# Antibody Fv substitutions against a Selenomonadaceae DUF2442 domain-containing protein

Target (residues written without a prefix): MRIHPIAVKPLSNYILSVTFSNGEHRHFDVKPYLDIPFFTPLKNMEEFKQVFVNDFTVEWKNGRDIAPHELYDGSVSAPTSV

Starting Fv (H: heavy chain, L: light chain, each numbered sequentially): VH: QVQLQESGPGLVAPSQSLSITCTVSGFSLTSYNVNWVRQPPGKGLEWLGMIYHNGNTNYNSALKSRLSISKDNSKSQVFLKMNSLHTDDTARYYCARGVAGLFDYWGQGTTVTVSS VL: DIVLTQSPASLSASVGETVTITCRASGNVNNYLAWYQQKQGKSPQLLVYYTNYLADGVPSRFSGSGSGTQYSLKINSLQPDDFGSYYCQHASFPYTFGGGTKLEIK

Modelled complex:
Amino acid sequence: MRIHPIAVKPLSNYILSVTFSNGEHRHFDVKPYLDIPFFTPLKNMEEFKQVFVNDFTVEWKNGRDIAPHELYDGSVSAPTSV
Amino acid sequence: QVQLQESGPGLVAPSQSLSITCTVSGFSLTSYNVNWVRQPPGKGLEWLGMIYHNGNTNYNSALKSRLSISKDNSKSQVFLKMNSLHTDDTARYYCARGVAGLFDYWGQGTTVTVSS
Amino acid sequence: DIVLTQSPASLSASVGETVTITCRASGNVNNYLAWYQQKQGKSPQLLVYYTNYLADGVPSRFSGSGSGTQYSLKINSLQPDDFGSYYCQHASFPYTFGGGTKLEIK
């Protein structure tokens, strides 16, 4: 199976913290997606926070999702120190 | 106002290299992806590859060995390079802004003719 | 790589008619399917994305449908401005376009 998300957490400023099947933790910026009408409802932070991983990828409660390769290839490594 | 504009050589000899510059305005290359698509005369669209906002690249598998995409974020420029040209590479070349795998804004395209 | 097969390759129709263009994928594209319109001598323009969502400014007489490997673009009540070429494109990795459908005035 190709690399895909296995966990997700909404962060501030429309960032997702995503854990992938290869063990990587990456941050994905959703802000550019908000310019597309399909994703515009996610500008509401309460809608944005309703995010989970389905059997395939990251999905929001309102039925929006992002393809797994977009999440992986378009993300950056999470900061290593806390 | 989102705009993309391609600038290329027009006429190129076979076996030489093609270089095309896509100059963008109205958006940042650090936030959006850019795709390259070509269209041979009278034929359909062919995706060539892309550069992500983070600098990662993906290429059409059939052309990967001959393609290189890069960018200069500060100049708002994306570069396409294709080596070892054939006459079959004659086409109109477009750059397009990418979001969610969608090409929502396109340049006007630039025609490249590969001929001896 | 997923191959998209469009049919018909060309089609003649009159203003006011309804037409349907189909796009068949060689594998599941998970509804990541878009449609583009290209008028003669112009750049492509996004019409429909994620199977059935209209891009900004696209009239509601355009509609998309489908799932899995079978997708369609329907144009109700054709207008003179609708004639041109139509391409499907999937956003399941790696991206590919269908071969196109040329829609001509009858």

All structures here are predicted, and every effect comes from a computed score of the interface rather than a measurement.

## Trial 1: L:Tyr32Asn

Predicted affinity falls sharply with L:Tyr32Asn. The CDR-L1 tyrosine lies against Phe56, Asp65 and Ala67 and hydrogen-bonds to Asp65. With asparagine, no reliable binding pose emerges, suggesting that a short amide cannot replace the ring's surface and reach.

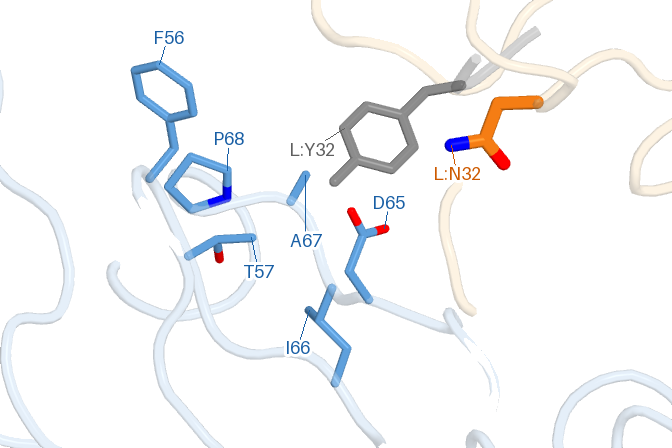
L:Tyr32Asn near Phe56, Asp65 and Ala67, with the old side chain gray, the new one orange and target residues blue. Each close-up shows one of several predicted models, with close polar atoms joined by dashes; the description keeps to bonds found in a majority of the models.

## Trial 2: H:Asn33Tyr

H:Asn33Tyr leaves predicted affinity about level. The CDR-H1 asparagine only grazes Glu70, whereas tyrosine rests against the target's Tyr33 and hydrogen-bonds to it. CDR-H3 also gains contacts, but H:His53 loses its bond to the Gly74 backbone, which may offset them. The starting design stays.

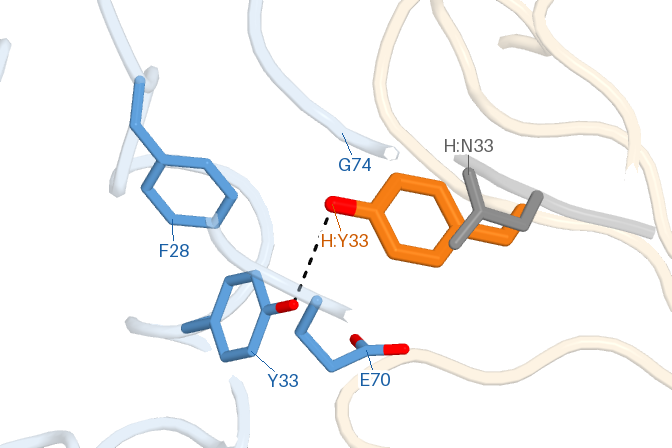
H:Asn33Tyr with target Tyr33, Glu70 and Gly74.

## Trial 3: H:Ser31Pro, H:Gly101Glu, L:Tyr53Lys

This combination is expected to be a much weaker binder. Proline brushes Pro32 as serine did, and lysine keeps the tyrosine's contact with Phe38. In CDR-H3, glutamate finds no stable partner where glycine skimmed Glu70. Repulsion between the acids is plausible, but untested on its own.

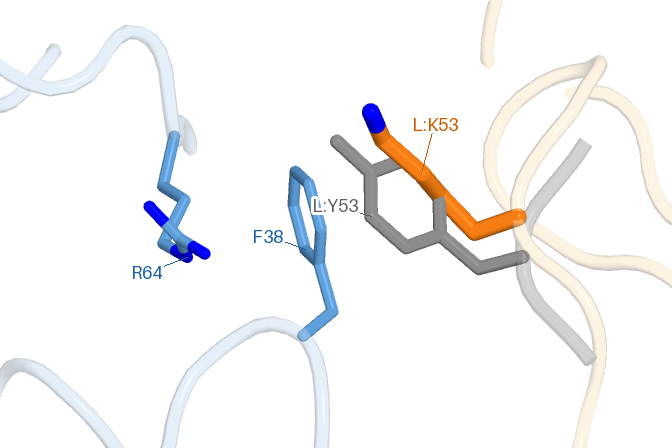
L:Tyr53Lys beside Phe38 and Arg64.

## Trial 4: L:Thr51Ile

With L:Thr51Ile, predicted affinity rises, making this the best design so far. Neither side chain at this CDR-L2 position holds a contact with the target, and the only addition is H:Asn54 meeting Gly74. The contacts do not explain the gain.

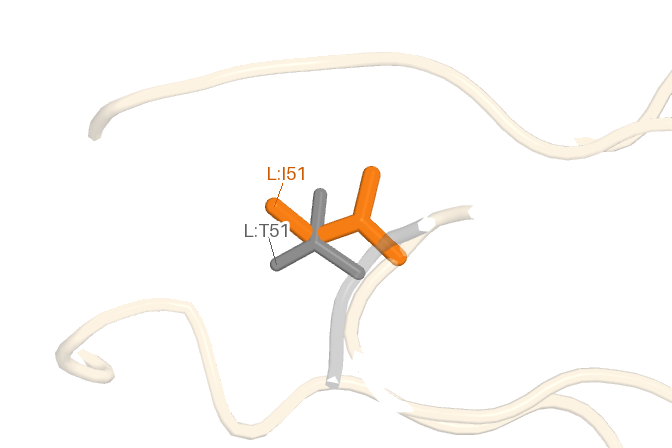
L:Thr51Ile, with no target residue near enough to draw.

## Trial 5: H:Ala100Val

H:Ala100Val is far inferior by the score. The CDR-H3 alanine sits against target Tyr33. Valine keeps that contact and reaches Phe39, while the H:Gly101 backbone bonds to Glu70. The added contacts do not account for the loss; a branched side chain may crowd this spot.

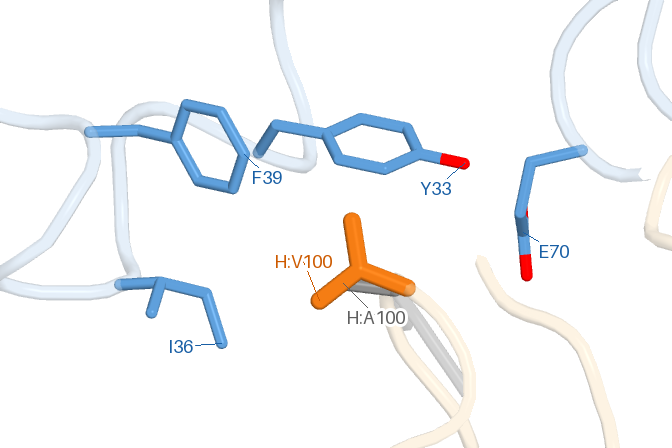
H:Ala100Val among Tyr33, Ile36, Phe39 and Glu70.

## Trial 6: H:Leu102Gly, L:Asn30Gly

Predicted affinity decreases steeply with these two glycines. They remove the light touch of H:Leu102 on Ile36 and the contact of L:Asn30 with Phe56, and L:Tyr50 leaves Phe39. Either substitution could cost packing or loosen its loop.

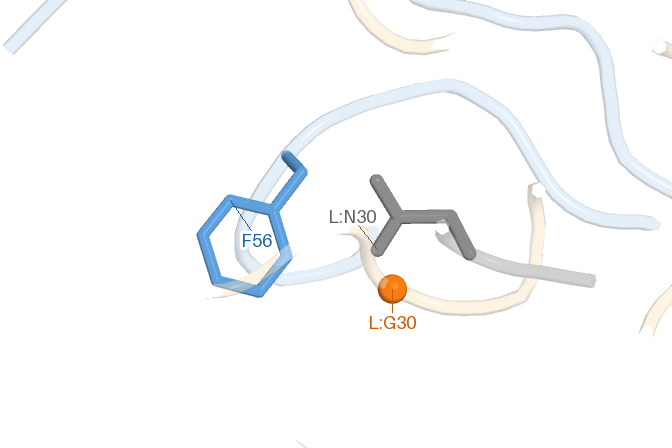
L:Asn30Gly next to Phe56.

## Trial 7: H:Tyr52Arg, H:Ala100Trp, L:Tyr49Trp

A far weaker binder is expected from these substitutions. The original residues meet Asp73 and Gly74 (H:Tyr52), Tyr33 (H:Ala100), and Ile36 and Phe38 (L:Tyr49). The variant cannot be placed on the target with confidence. Crowding at H:100 would fit the valine result, though any of the three could contribute.

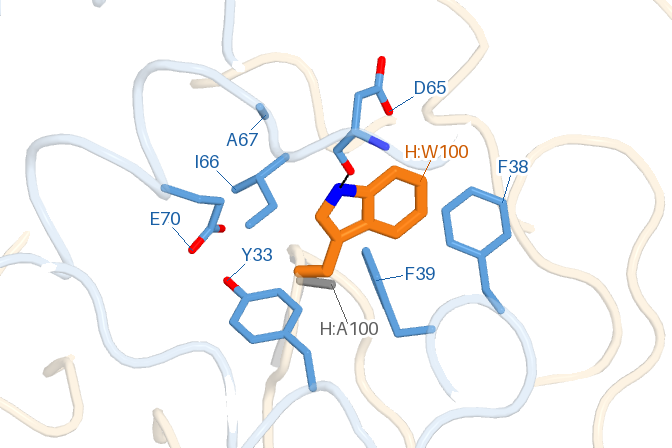
H:Ala100Trp with Tyr33, Phe38, Phe39 and Glu70.

## Trial 8: H:Ser31Tyr, H:Tyr52Pro, L:Asp56Glu

Together these bring a large fall in predicted affinity. H:Tyr31 makes fuller contact with Pro32, and L:Glu56 stays marginal at Pro37. Proline gives up most of H:Tyr52's contact with Asp73 and Gly74, and nearby H:Asn56 loses its bond to the Asp73 backbone. Proline may be distorting CDR-H2.

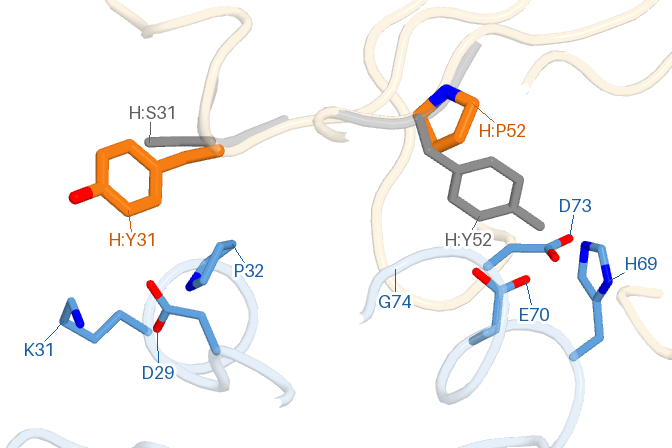
H:Tyr52Pro and H:Ser31Tyr with Pro32, Asp73 and Gly74.

## Trial 9: H:Tyr32His, H:Tyr52Thr, L:Tyr50Met

Replacing these three tyrosines barely changes predicted affinity. H:His32 loses the Asp35 hydrogen bond and only grazes Pro32. H:Thr52 keeps Asp73 but not Gly74, and L:Met50 keeps Phe38 but not Phe39. These rings appear replaceable, although a new bond from H:Asn56 to Asp73 may compensate.

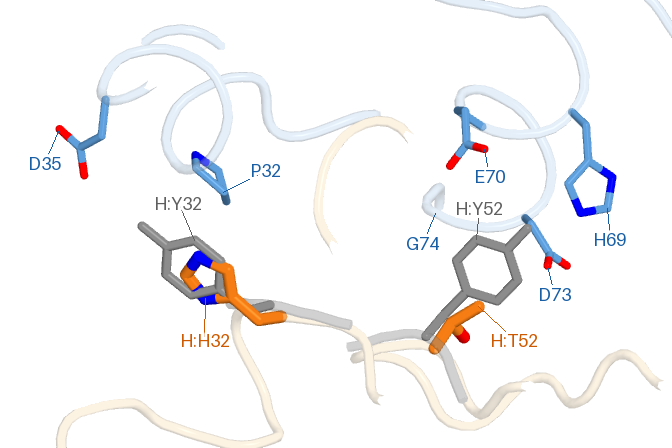
H:Tyr52Thr and H:Tyr32His with Pro32, Asp35, Asp73 and Gly74.

## Trial 10: H:Ala100Ile, H:Gly101Ala, L:Tyr50Ala

The score ranks this set as far inferior. Isoleucine extends beyond Tyr33 to Phe39 and Glu70, the H:Ala101 backbone bonds to Glu70, and L:Ala50 retains only Phe38. Elsewhere, H:Tyr32 leaves Pro32 and L:Asn30 leaves Phe56. Extra bulk at H:100 could be shifting the Fv, but that change is not isolated.

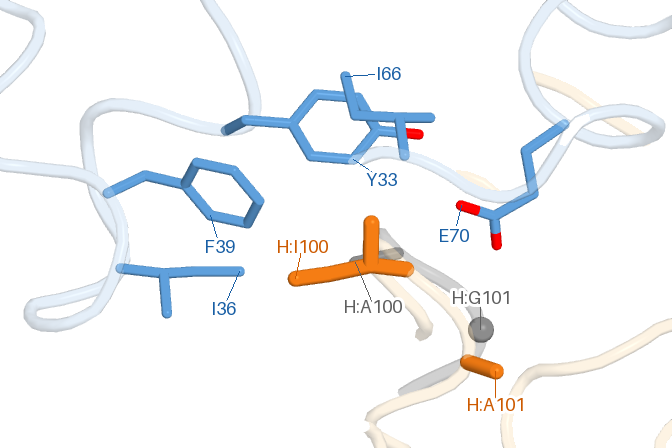
H:Ala100Ile and H:Gly101Ala with Tyr33, Phe39 and Glu70.

## Trial 11: H:His53Phe, H:Asn58Arg, L:Phe93Leu

Predicted affinity falls a long way with this trio. Arginine turns the H:Asn58 hydrogen bond with Asp73 into a salt bridge, and leucine stays against His69, adding a backbone bond. However, phenylalanine cannot make histidine's bond to the Gly74 backbone, and L:Tyr32 loses packing against Phe56 and Asp65. These losses may outweigh the charge pairing.

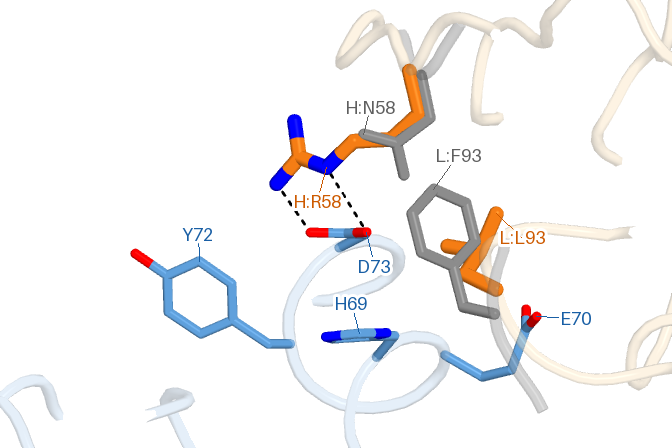
L:Phe93Leu and H:Asn58Arg near His69 and Asp73.

## Trial 12: L:Tyr50Ser

L:Tyr50Ser is expected to bind about as well as the best design so far. The CDR-L2 tyrosine lies against Phe38 and Phe39, while serine has no lasting contact. This aromatic packing seems to contribute little, so L:Tyr50Ala is an unlikely cause of the fall in trial 10.

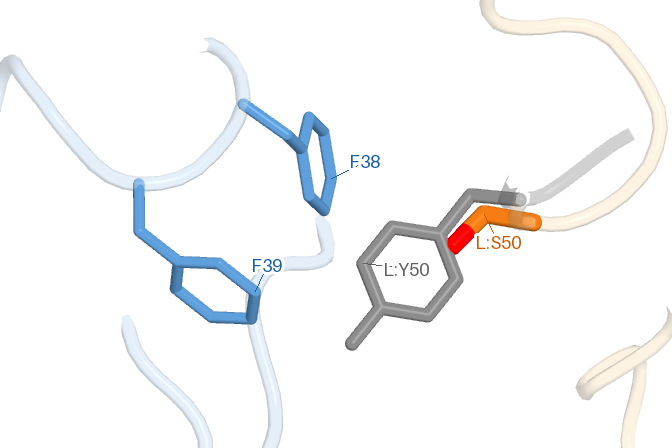
L:Tyr50Ser beside Phe38 and Phe39.

## Trial 13: L:Tyr53Phe, L:Phe93Val

Predicted affinity holds roughly steady with this pair. Phenylalanine preserves the Phe38 contact without a hydroxyl. In CDR-L3, valine only skims His69 and Glu70, and L:Tyr95 loses its His69 hydrogen bond. Close contact with His69 therefore looks dispensable. The best design so far still carries only L:Thr51Ile.

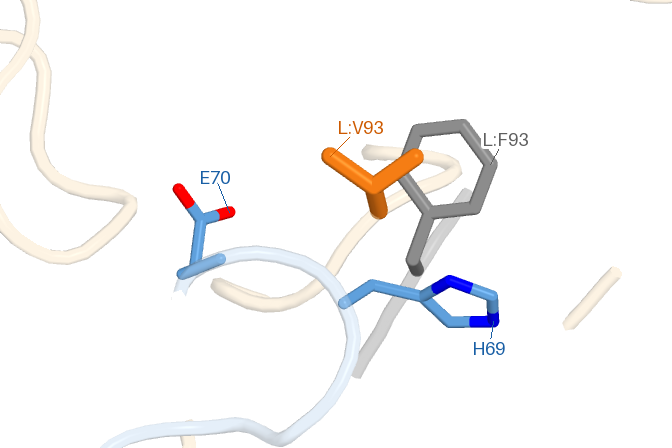
L:Phe93Val near His69 and Glu70.

## Trial 14: H:Tyr32Trp, L:Tyr32Ser, L:Tyr53Leu

This variant is expected to be a weaker binder. H:Trp32 covers Pro32 and Asp35 without the hydrogen bond, and L:Leu53 still meets Phe38. Serine forfeits all of L:Tyr32's contacts with Phe56, Asp65 and Ala67. Given trial 1, that is the likeliest cause, although the decline is milder here.

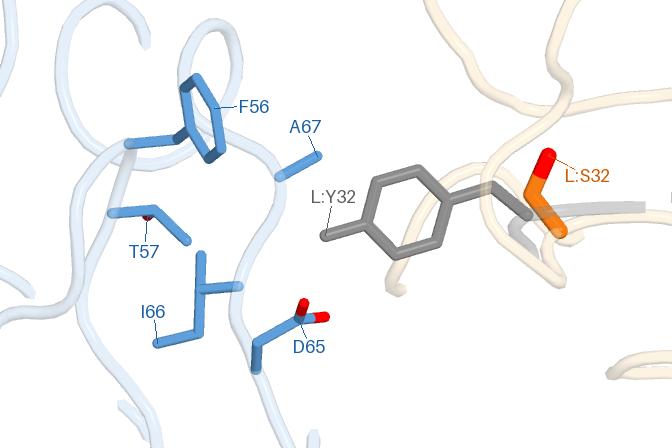
L:Tyr32Ser with Phe56, Asp65 and Ala67.

## Trial 15: H:Val99Ile, L:Asn31His, L:Tyr49Met

Predicted affinity increases, and all three substitutions join the best design so far. Isoleucine adds Pro32 to valine's contacts with Tyr33 and Ile36. L:His31 reaches Phe38 and hydrogen-bonds to Asp65, where asparagine had no stable partner. In the framework, methionine trades tyrosine's Phe38 packing and backbone bond for Pro37, keeping Ile36. L:Tyr53 also bonds to Arg64. Better hydrophobic fit and the new polar contacts may both help, but their shares cannot be separated.

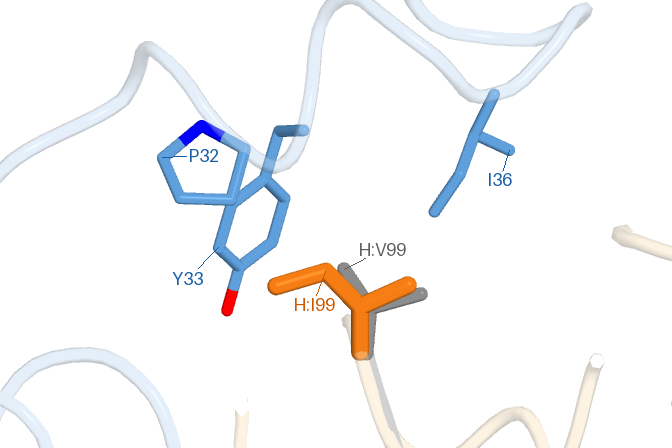
H:Val99Ile with Pro32, Tyr33 and Ile36.

## Trial 16: H:Ala100Lys, H:Gly101Val

By the score, this CDR-H3 pair is greatly inferior. Alanine met Tyr33 and glycine grazed Glu70, but the variant yields no dependable pose. Although lysine might seem suited to the acidic Glu70, the result again fits a shortage of room at H:100. Valine may also contribute.

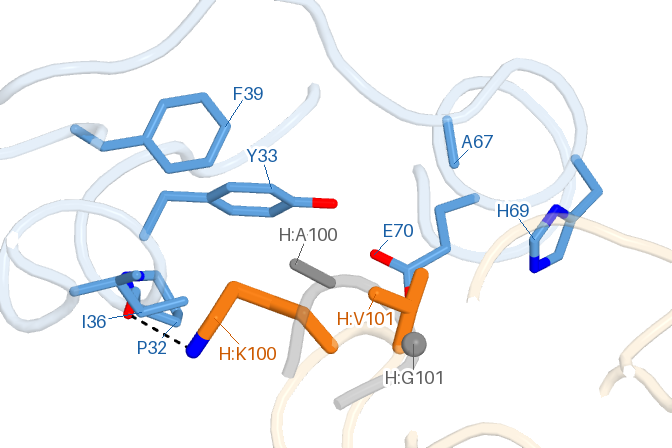
H:Ala100Lys and H:Gly101Val among Tyr33, Phe39 and Glu70.

## Trial 17: H:Ile99Val, H:Gly101Thr

A stronger binder is expected from this pair, which becomes the best design so far. The restored valine keeps Pro32, Tyr33 and Ile36. Threonine rests against Glu70, which now hydrogen-bonds to the backbone at both H:100 and H:101, and H:Ala100 reaches Phe39. H:Tyr32 loses its Asp35 bond and L:His31 leaves Phe38. Threonine may settle the loop against Glu70, though it is not tested alone.

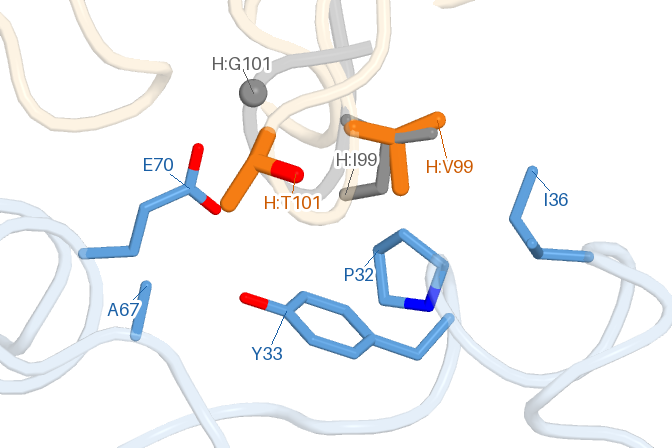
H:Ile99Val and H:Gly101Thr with Pro32, Tyr33, Ile36 and Glu70.

## Trial 18: L:Tyr32Gly

L:Tyr32Gly causes a large decrease in predicted affinity. Glycine replaces neither the hydrogen bond to Asp65 nor the ring's packing against Asp65, Ala67 and Pro68. H:Ala100 also loses its Glu70 bond, and L:Met49 leaves Ile36, suggesting that this tyrosine helps position the wider interface.

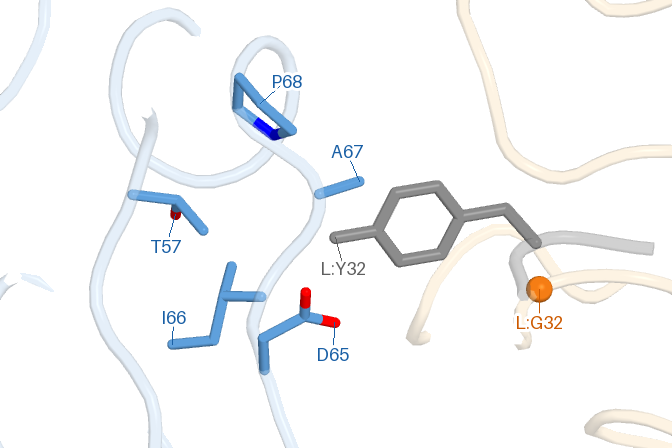
L:Tyr32Gly near Asp65, Ala67 and Pro68.

## Overall design and target preferences

The best design is that of trial 17, carrying H:Gly101Thr, L:Asn31His, L:Tyr49Met and L:Thr51Ile. Its predicted affinity is far above the start's, and its interface is modelled with confidence.

Final sequence: VH: QVQLQESGPGLVAPSQSLSITCTVSGFSLTSYNVNWVRQPPGKGLEWLGMIYHNGNTNYNSALKSRLSISKDNSKSQVFLKMNSLHTDDTARYYCARGVATLFDYWGQGTTVTVSS VL: DIVLTQSPASLSASVGETVTITCRASGNVNHYLAWYQQKQGKSPQLLVMYINYLADGVPSRFSGSGSGTQYSLKINSLQPDDFGSYYCQHASFPYTFGGGTKLEIK

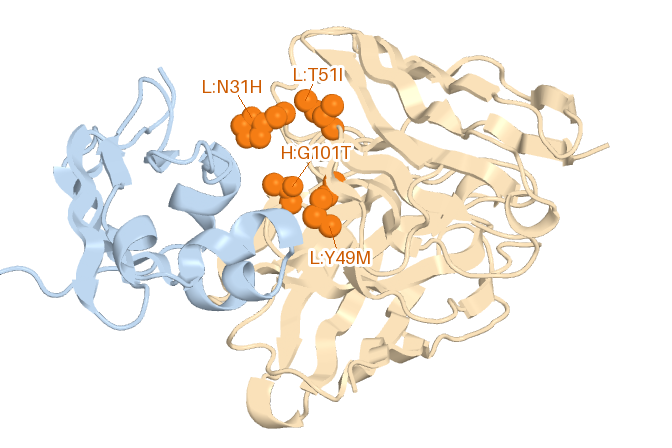
The final complex, with the target pale blue, the binder pale orange and side chains that differ from the start as orange spheres.

The predictions favor tyrosine at L:32, spanning Asp65 to Pro68, and a small alanine at H:100 against Tyr33 and Phe39. The hydrophobic patch from Pro32 to Phe38 suits valine or isoleucine at H:99 and methionine at L:49. Acidic sites take neutral hydrogen-bond donors: L:His31 at Asp65, the CDR-H3 backbone around H:Thr101 and L:Tyr95 at Glu70, and the CDR-H2 asparagines at Asp73. The substitutions at L:31, L:49 and H:101 are supported only in combinations, and the benefit of L:Ile51 is unexplained. The rings at L:50 and L:93 appear optional.

The predictions argue against shrinking L:32 or enlarging H:100, even when a larger residue adds contacts. More tentatively, they disfavor glutamate at H:101 and proline or arginine in CDR-H2.